Redesigning an antibody Fv against a bacterial RNA polymerase alpha C-terminal domain

This site mixes acidic side chains, exposed backbone and hydrophobic patches on a small helical domain. A binder has to cover the nonpolar surface while finding partners for the polar groups it takes away from water.

The target, a bacterial RNA polymerase alpha subunit C-terminal domain-containing protein: MNSAKEHILSGSSFKTVISPGIRKALVEFWGSEKIVEQPEILADLGPDSISRINRIGRKSLQQIALALDSFGYIDSSHLWLLKRNNGKN

The starting Fv: VH: EVQLVESGGGLVQPGGSLRLSCAASGFTYPIPKTHWVRKAPGKGLEWVARITHHRGKTRYADSVKGRFTISADTSKNTAYLQMNSLRAEDTAVYYCSREDIFQGPALDYWGQGTLVTVSS VL: DIQMTQSPSSLSASVGDRVTITCRASQDIDDALAWYQEKPGKAPKLLIYSADNLESGVPSRFSGSRSGTDFTLTISSLQPEDFATYYCQQEFTSVYTFGQGTKVEIK

Backbone model:
């Protein structure tokens, strides 16, 4: 069995652990790499704002929440995602 | 070969202190969080504490709040559990554990444990 | 606090039996539940994460499911190495809680 969990790119950070597609969508929406280099921006925007971004569906939002949680920008990915109900259409 | 190795367990009197260490090796990525989980004799697993390495955020079980402090030294890939005001009910095998950054908050990696005995 | 109630506390079974263990959360926790196996003298081992995802290297006879706040671990055909204590654990909040455990013993 391959040890895929052992292989991570050098310099791992929030922006390097989210998928390239998610990173591209976020940067195109925001207009700069700052949104992935300073992930507290995403944490503060909240799931409602992020879910309105084109190409950011439910799975992508869950991956963003997990990465924010893993690096300590939010307390719980599950609880943060619950704040999605207001303002989402 | 990912490894977590606990150390620092031993025999201590009630009211005493111990510091546990959890050394990580074989990981090729930033360690997101370290947890401590304990198993007392004749009892089940009890989550104790965690630290988020990147931002130093901590959380504690109510049973240990104010007595235990979790910390980390990311340059050494090591987390610590400082245990003060120890009580007989803190007697347990203490495991450190870590999440998998790719799978979510479940505890995928575990050490072999270190025994803490609080007894007169 | 979120309480996780396992049932049964223990069971006796034979090799080849289908074994079912239930864990109930005291509130809605979505699919944020993991299952662990513990054997004497060894660290716990993750079996299932996010309610129904099988951890890599875990045999396919293990499966997880969810119905509301009720979660089930199933072993479709019990093997000799499966005699152990099993724990559920909620991962919904940043303060984790385990169920009290279910001991699976040889009949």
């Amino acid at each position: 069995m391959n040890s895929a969990k052992e292989h991570i790119l050098s310099g791992s950070s929030f922006k390097t652990v989210i998928s390239p597609g998610i990173r591209k969508a976020l940067v195109e929406f925001w207009g700069s790499e700052k949104i992935v280099e300073q992930p507290e921006i995403l944490a503060d925007l909240g799931p409602d704002s992020i879910s309105r971004i084109n190409r950011i569906g439910r799975k992508s939002l869950q991956q963003i929440a997990l990465a924010l949680d893993s690096f300590g920008y939010i307390d719980s990915s599950h609880l943060w995602l619950l704040k999605r109900n207001n303002g989402k259409n | 070969e990912v490894q977590l190795v606990e150390s620092g367990g031993g025999l201590v009197q009630p009211g005493g202190s111990l510091r546990l260490s959890c050394a990580a090796s074989g990981f090729t990525y930033p360690i997101p969080k370290t947890h401590w989980v304990r198993k007392a004799p004749g009892k089940g697993l009890e989550w104790v504490a965690r630290i988020t390495h990147h931002r130093g955020k901590t959380r504690y079980a109510d049973s240990v709040k104010g007595r235990f402090t979790i910390s980390a030294d990311t340059s050494k890939n090591t987390a610590y559990l400082q245990m003060n005001s120890l009580r007989a009910e803190d007697t347990a095998v203490y495991y450190c554990s870590r999440e998998d950054i790719f799978q979510g908050p479940a505890l995928d990696y575990w050490g072999q444990g270190t025994l803490v005995t609080v007894s007169s | 606090d979120i309480q996780m109630t396992q049932s049964p506390s223990s069971l006796s079974a034979s090799v080849g039996d289908r074994v079912t263990i239930t864990c109930r959360a005291s509130q809605d926790i979505d699919d944020a539940l993991a299952w662990y196996q513990e054997k004497p003298g060894k660290a716990p081992k993750l079996l299932i994460y996010s309610a129904d995802n099988l951890e890599s290297g875990v045999p396919s006879r293990f499966s997880g499911s969810r119905s509301g706040t009720d979660f089930t671990l199933t072993i479709s055909s019990l093997q000799p190495e499966d005699f152990a204590t099993y724990y559920c654990q909620q991962e919904f909040t940043s303060v984790y809680t385990f169920g009290q455990g279910t001991k699976v013993e040889i009949k």

All structures and binding outcomes here are predictions from a computer model, not measurements. Numbering runs sequentially along each chain. Each variant is built on and compared with the baseline, the best design so far.

1. VH Y29F, VL D30Q and VL F92P together should, in silico, lower affinity. The variant has no reliable pose. Before, VH Y29 lies against target I8, VL D30 grazes target H78, and VL F92 covers target H78, L79 and L82 while its backbone hydrogen-bonds to target S76. Proline has neither an aromatic ring nor a backbone NH, making it a plausible but unproven culprit.

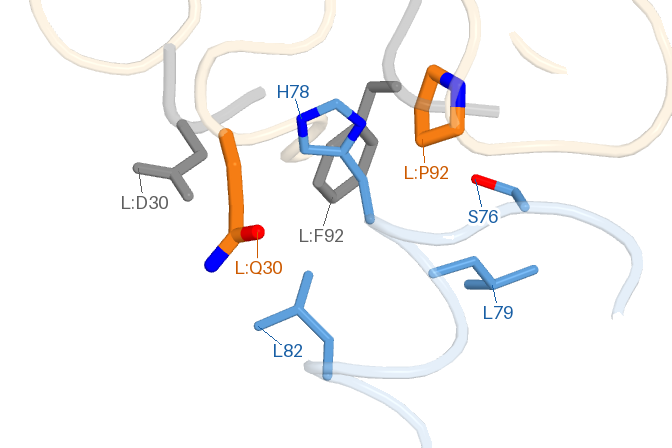
VL F92P and D30Q near target S76, H78, L79 and L82, with old side chains gray, new ones orange and target residues blue. Each close-up shows one of several predicted models, with close polar atoms joined by dashes; only those that persist from model to model count as bonds in the text.

2. Following VH R55Y, VH K57R and VL S94D, the complex is predicted to be less stable. No dependable pose emerges. The original VH R55 and K57 hydrogen-bond to the backbone of target G72, and VL S94 to target D75. An aspartate facing D75 could replace that bond with repulsion.

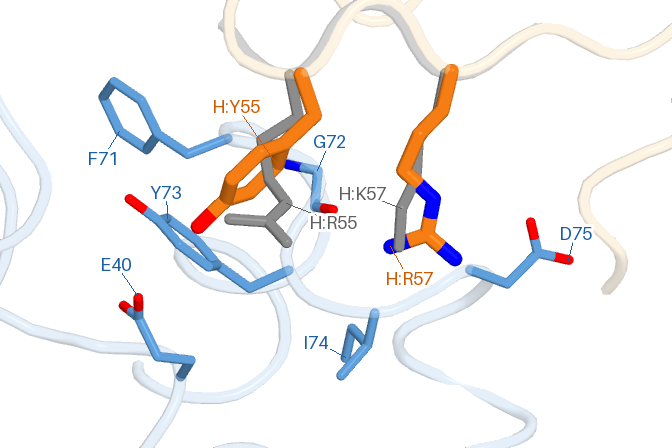
VH R55Y and K57R laid onto the baseline pose, near target E40, G72 and Y73.

3. For VH K33H with VH G104L, predicted binding is worse than the baseline's. The model cannot place the variant with confidence. VH K33 forms a salt bridge with target D69, which a shorter, mostly neutral histidine would struggle to keep. Leucine also adds bulk where VH G104 skims target L66.

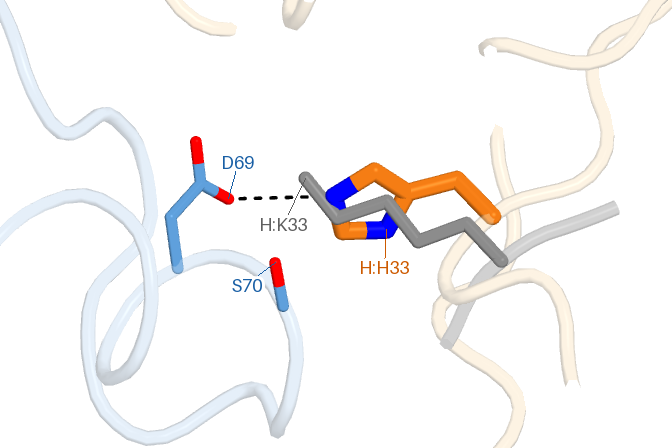
VH K33H near target D69 and S70.

4. With VH T52V and VH F102Y, the Fv is expected to bind more tightly, and both carry forward. The pose shifts. Valine keeps threonine's contact with target F71, though not with G72, and its extra methyl may suit the ring better than a hydroxyl. VH residue 102 leaves target I8 to brush V17 and L66. Neither substitution can be credited alone.

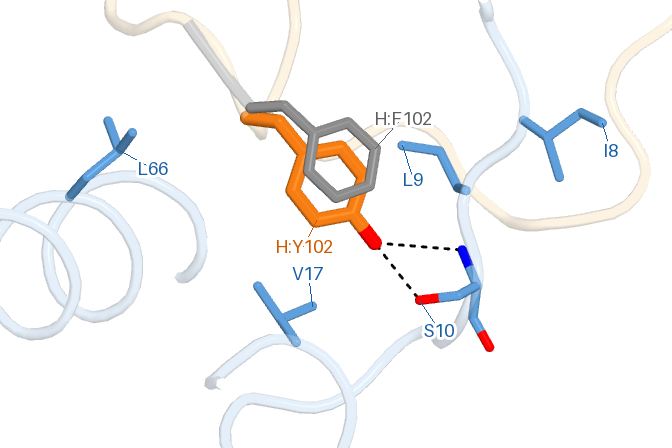
VH F102Y near target I8, V17 and L66.

5. VH Y29M and VH K33D should, by computation, lower affinity sharply. The pose becomes uncertain. VH Y29 has no lasting contact in this baseline, so suspicion falls on VH K33D, which swaps the salt-bridge partner of target D69 for a like charge.

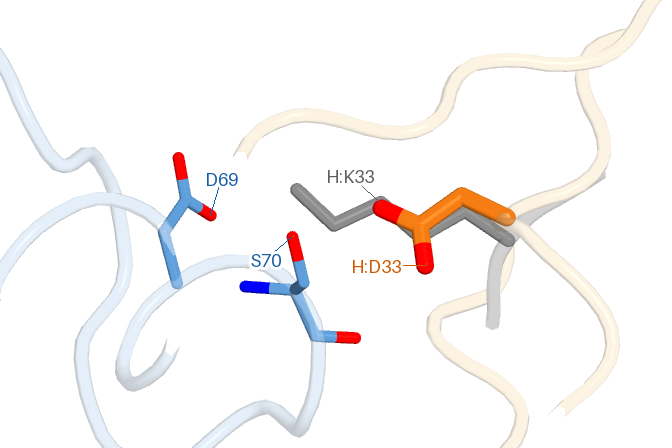
VH K33D laid onto the baseline pose, near target D69 and S70.

6. Following VH Q103L, VL N53T and VL E91D, the modelled complex is more stable, and all three join the baseline. Their own contacts explain little: VH residue 103 stops grazing target L66, VL residue 53 stays clear, and VL D91 just reaches target H78. The gain may come from a shifted pose, in which VH F27 and I31 engage target I8 and VH P30 meets target G11.

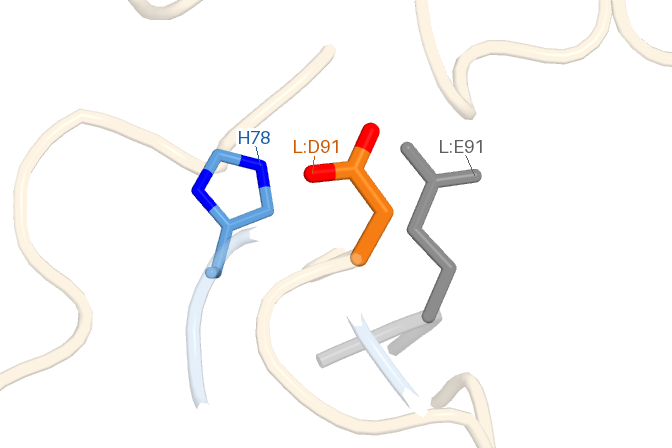
VL E91D near target H78.

7. For VH P105I with VL S94R, computed binding is far worse than the baseline's. No convincing pose is found. Arginine might seem a natural partner for target D75, but it may be too long for the place where serine hydrogen-bonds. Replacing VH P105, which skims target L66 and H78, could also reshape CDR-H3.

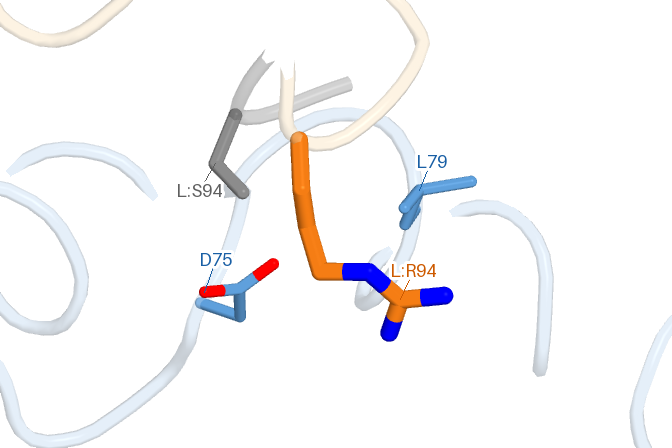
VL S94R laid onto the baseline pose, near target D75 and L79.

8. With VH Y102A and VL S94A, the Fv is predicted to bind much less tightly. VL A94 still touches target D75 but lacks the hydroxyl to bond with it. VH A102 leaves target V17 and L66 for I8 as the pose moves. The CDR-H1 contacts gained in variant 6 vanish, and salt bridges from VH D108 and VL E55 to target K5 evidently do not compensate.

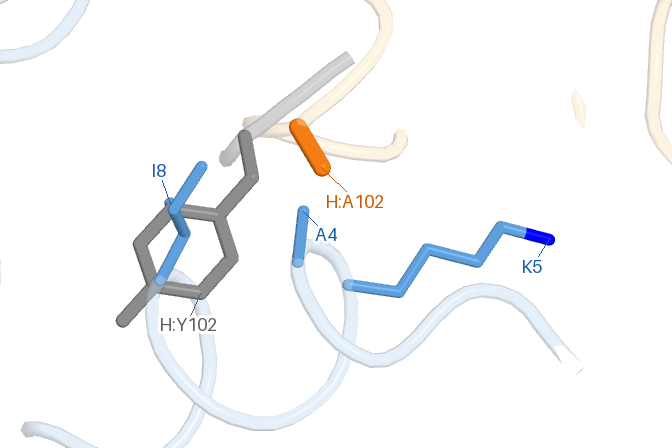
VH Y102A near target A4, K5 and I8, with the old binder laid onto the new pose.

9. VH H54E should raise affinity in silico, and it is kept. Histidine rests on target F71 and Y73, whereas glutamate reaches target G11, S12 and S13, hydrogen-bonding to the S12 and S13 backbone and the S13 side chain. A carboxylate suits such a cluster of donors, which probably explains the gain. The pose also shifts, taking VH F27 off target I8 and bringing VH P30 onto target S13 and F71.

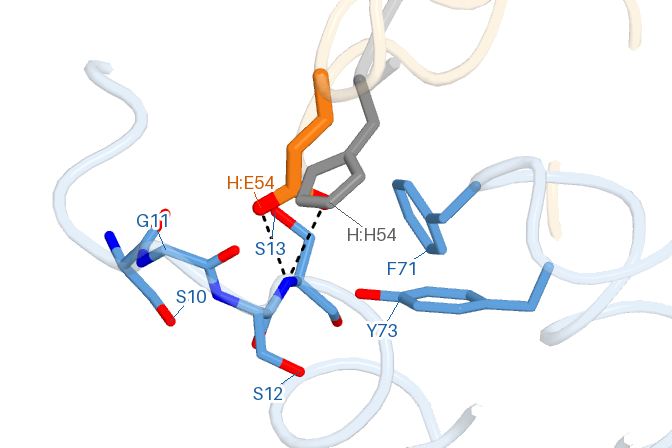
VH H54E near target G11, S12, S13, F71 and Y73.

10. Following VH H53F and VH P105K, the computed complex is less stable. Lysine turns proline's glancing contacts into a salt bridge with target D69, but VH E54 loses its backbone bonds to target S12 and S13. VH residue 53 makes no lasting contact either way, so any effect it has is probably indirect.

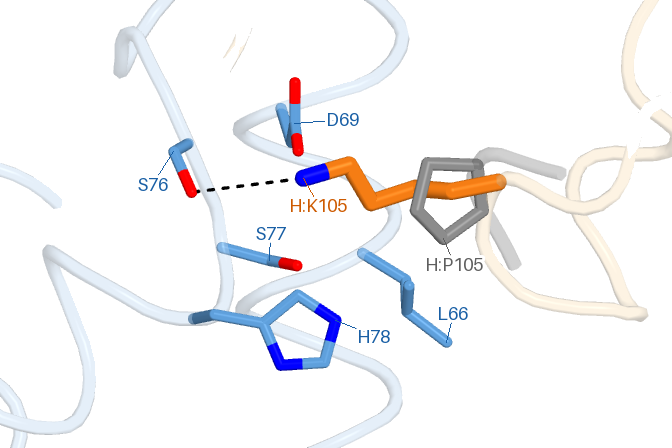
VH P105K near target L66, D69 and H78.

11. For VH E54I, modelled binding is far worse than the baseline's. Isoleucine lies against target L9, S10 and F71, but its side chain cannot replace glutamate's hydrogen bonds to S12 and S13. This single substitution suggests that polar pairing is worth more here than hydrophobic contact.

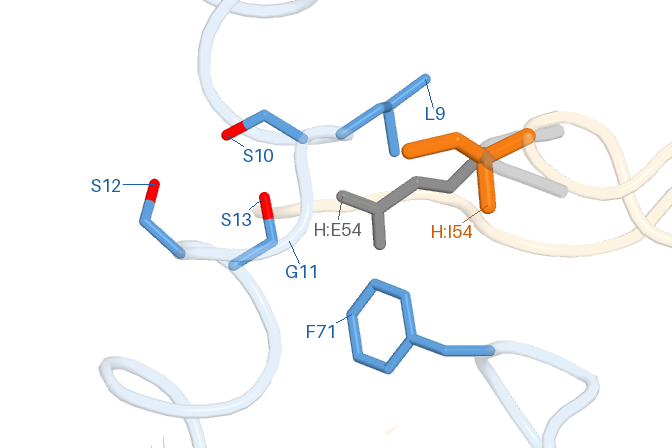
VH E54I near target L9, S10, S12, S13 and F71.

12. With VL S94H, the Fv is expected to bind much less tightly. Serine's hydrogen bond to target D75 is gone, and the larger ring only skims target D75, S76 and L79. Across the interface, VH E54 trades its backbone bonds for one to target Y73. The inference is that a poor fit here disturbs distant contacts too.

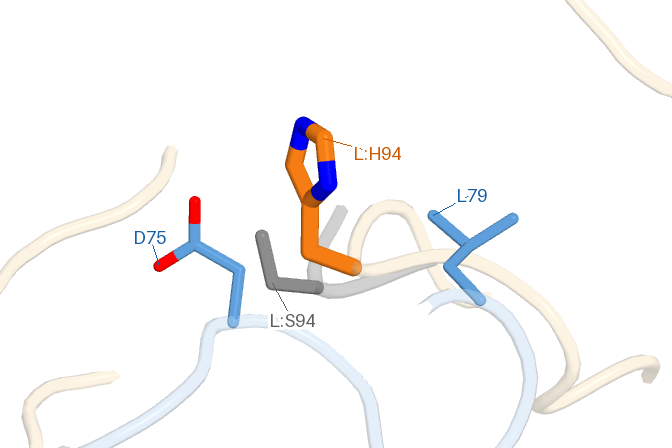
VL S94H near target D75 and L79.

13. VH P105K and VH D108F should, in silico, raise affinity, and both enter the baseline. Lysine bridges to target D69 and rests against H78, perhaps offsetting the like charge of VH E99, now near D69. VH residue 108 makes no lasting contact before or after. Variant 10 has the same salt bridge and the same losses at VH E54, so these cannot explain the opposite outcomes; the accompanying substitution apparently matters.

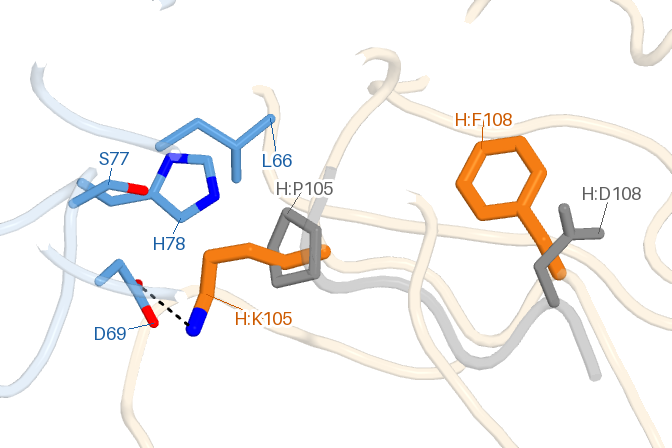
VH P105K and D108F, with target L66, D69, S77 and H78.

14. Following VL A32L and VL S94T, the complex is predicted to be far less stable. Leucine touches target H78 as alanine does. Threonine keeps a hydroxyl yet loses the hydrogen bond to target D75, perhaps because its methyl spoils the geometry. VH K57 replaces VH R59 in bridging to D75, and VH K105 comes off target H78.

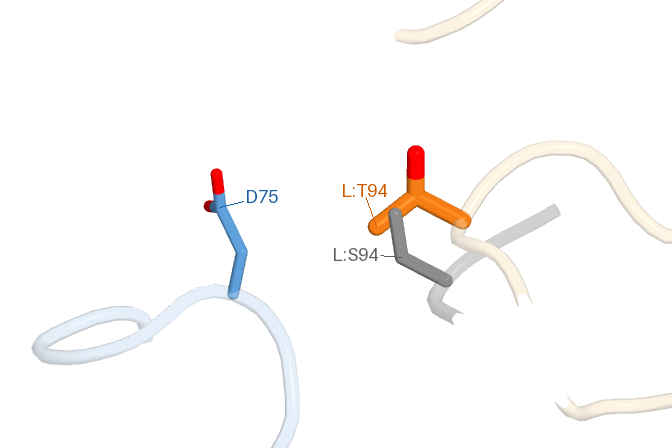
VL S94T near target D75.

15. For VH Y29K, VH K57L and VL S94P together, predicted binding is worse than the baseline's. VH residue 29 stays out of contact. Leucine and proline touch target G72 and D75 respectively, but lose the hydrogen bonds that lysine and serine make there. VL D91 also loses the bond it has by now formed with target H78. New bonds from VH E54 seem insufficient to compensate.

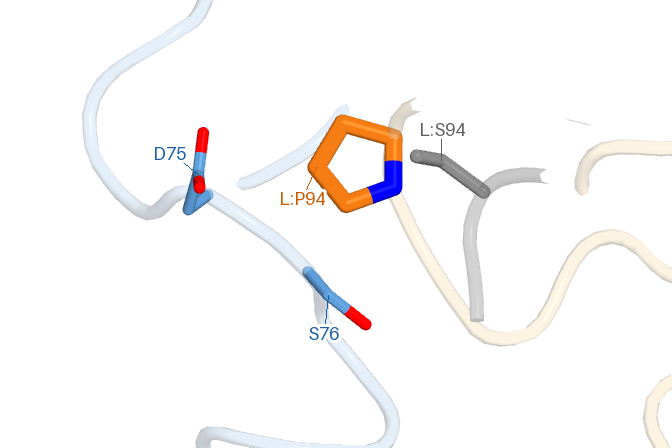
VL S94P near target D75 and S76.

16. With VH V52N, VL A32K and VL D91T, the Fv is predicted to bind much less tightly. It has no trustworthy pose. Asparagine puts a polar amide where valine meets target F71 and G72. Beside target H78, lysine adds bulk and positive charge while threonine removes a hydrogen-bonding carboxylate. Any of these could be responsible.

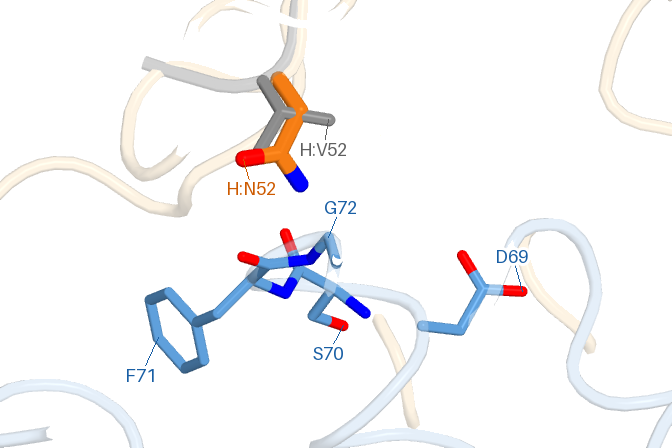
VH V52N laid onto the baseline pose, near target F71 and G72.

The best design is variant 13, which has a confidently modelled interface and is predicted to bind far better than the start. It carries VH T52V, H54E, F102Y, Q103L, P105K and D108F, with VL N53T and E91D.

Its sequence: VH: EVQLVESGGGLVQPGGSLRLSCAASGFTYPIPKTHWVRKAPGKGLEWVARIVHERGKTRYADSVKGRFTISADTSKNTAYLQMNSLRAEDTAVYYCSREDIYLGKALFYWGQGTLVTVSS VL: DIQMTQSPSSLSASVGDRVTITCRASQDIDDALAWYQEKPGKAPKLLIYSADTLESGVPSRFSGSRSGTDFTLTISSLQPEDFATYYCQQDFTSVYTFGQGTKVEIK

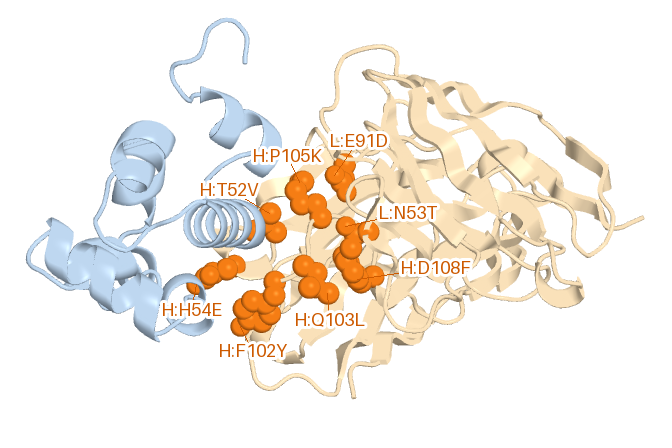
The final complex, with the target pale blue, the binder pale orange and side chains that differ from the start as orange spheres.

The predictions favor positive charges facing the target's acids: VH K33 and K105 at D69, VH R59 at D75, and VH R55 at E40. They favor well-placed hydrogen-bonding groups, with VH E54 at target S13, VH R55 and K57 at the target G72 backbone, VL D91 at target H78, and the small VL S94 at target D75. Hydrophobic and aromatic side chains cover the rest: VH P32 and V52 on target F71, VH I101 and Y102 on target V17, and VL F92 on target H78, L79 and L82.

The predictions argue against a hydrophobic residue at VH 54 and against replacing VL S94, where every variant tried fares worse, though only histidine is tested alone. More tentatively, since these substitutions come in groups, they disfavor removing the charge at VH 33, losing the ring at VL 92, or enlarging VL A32.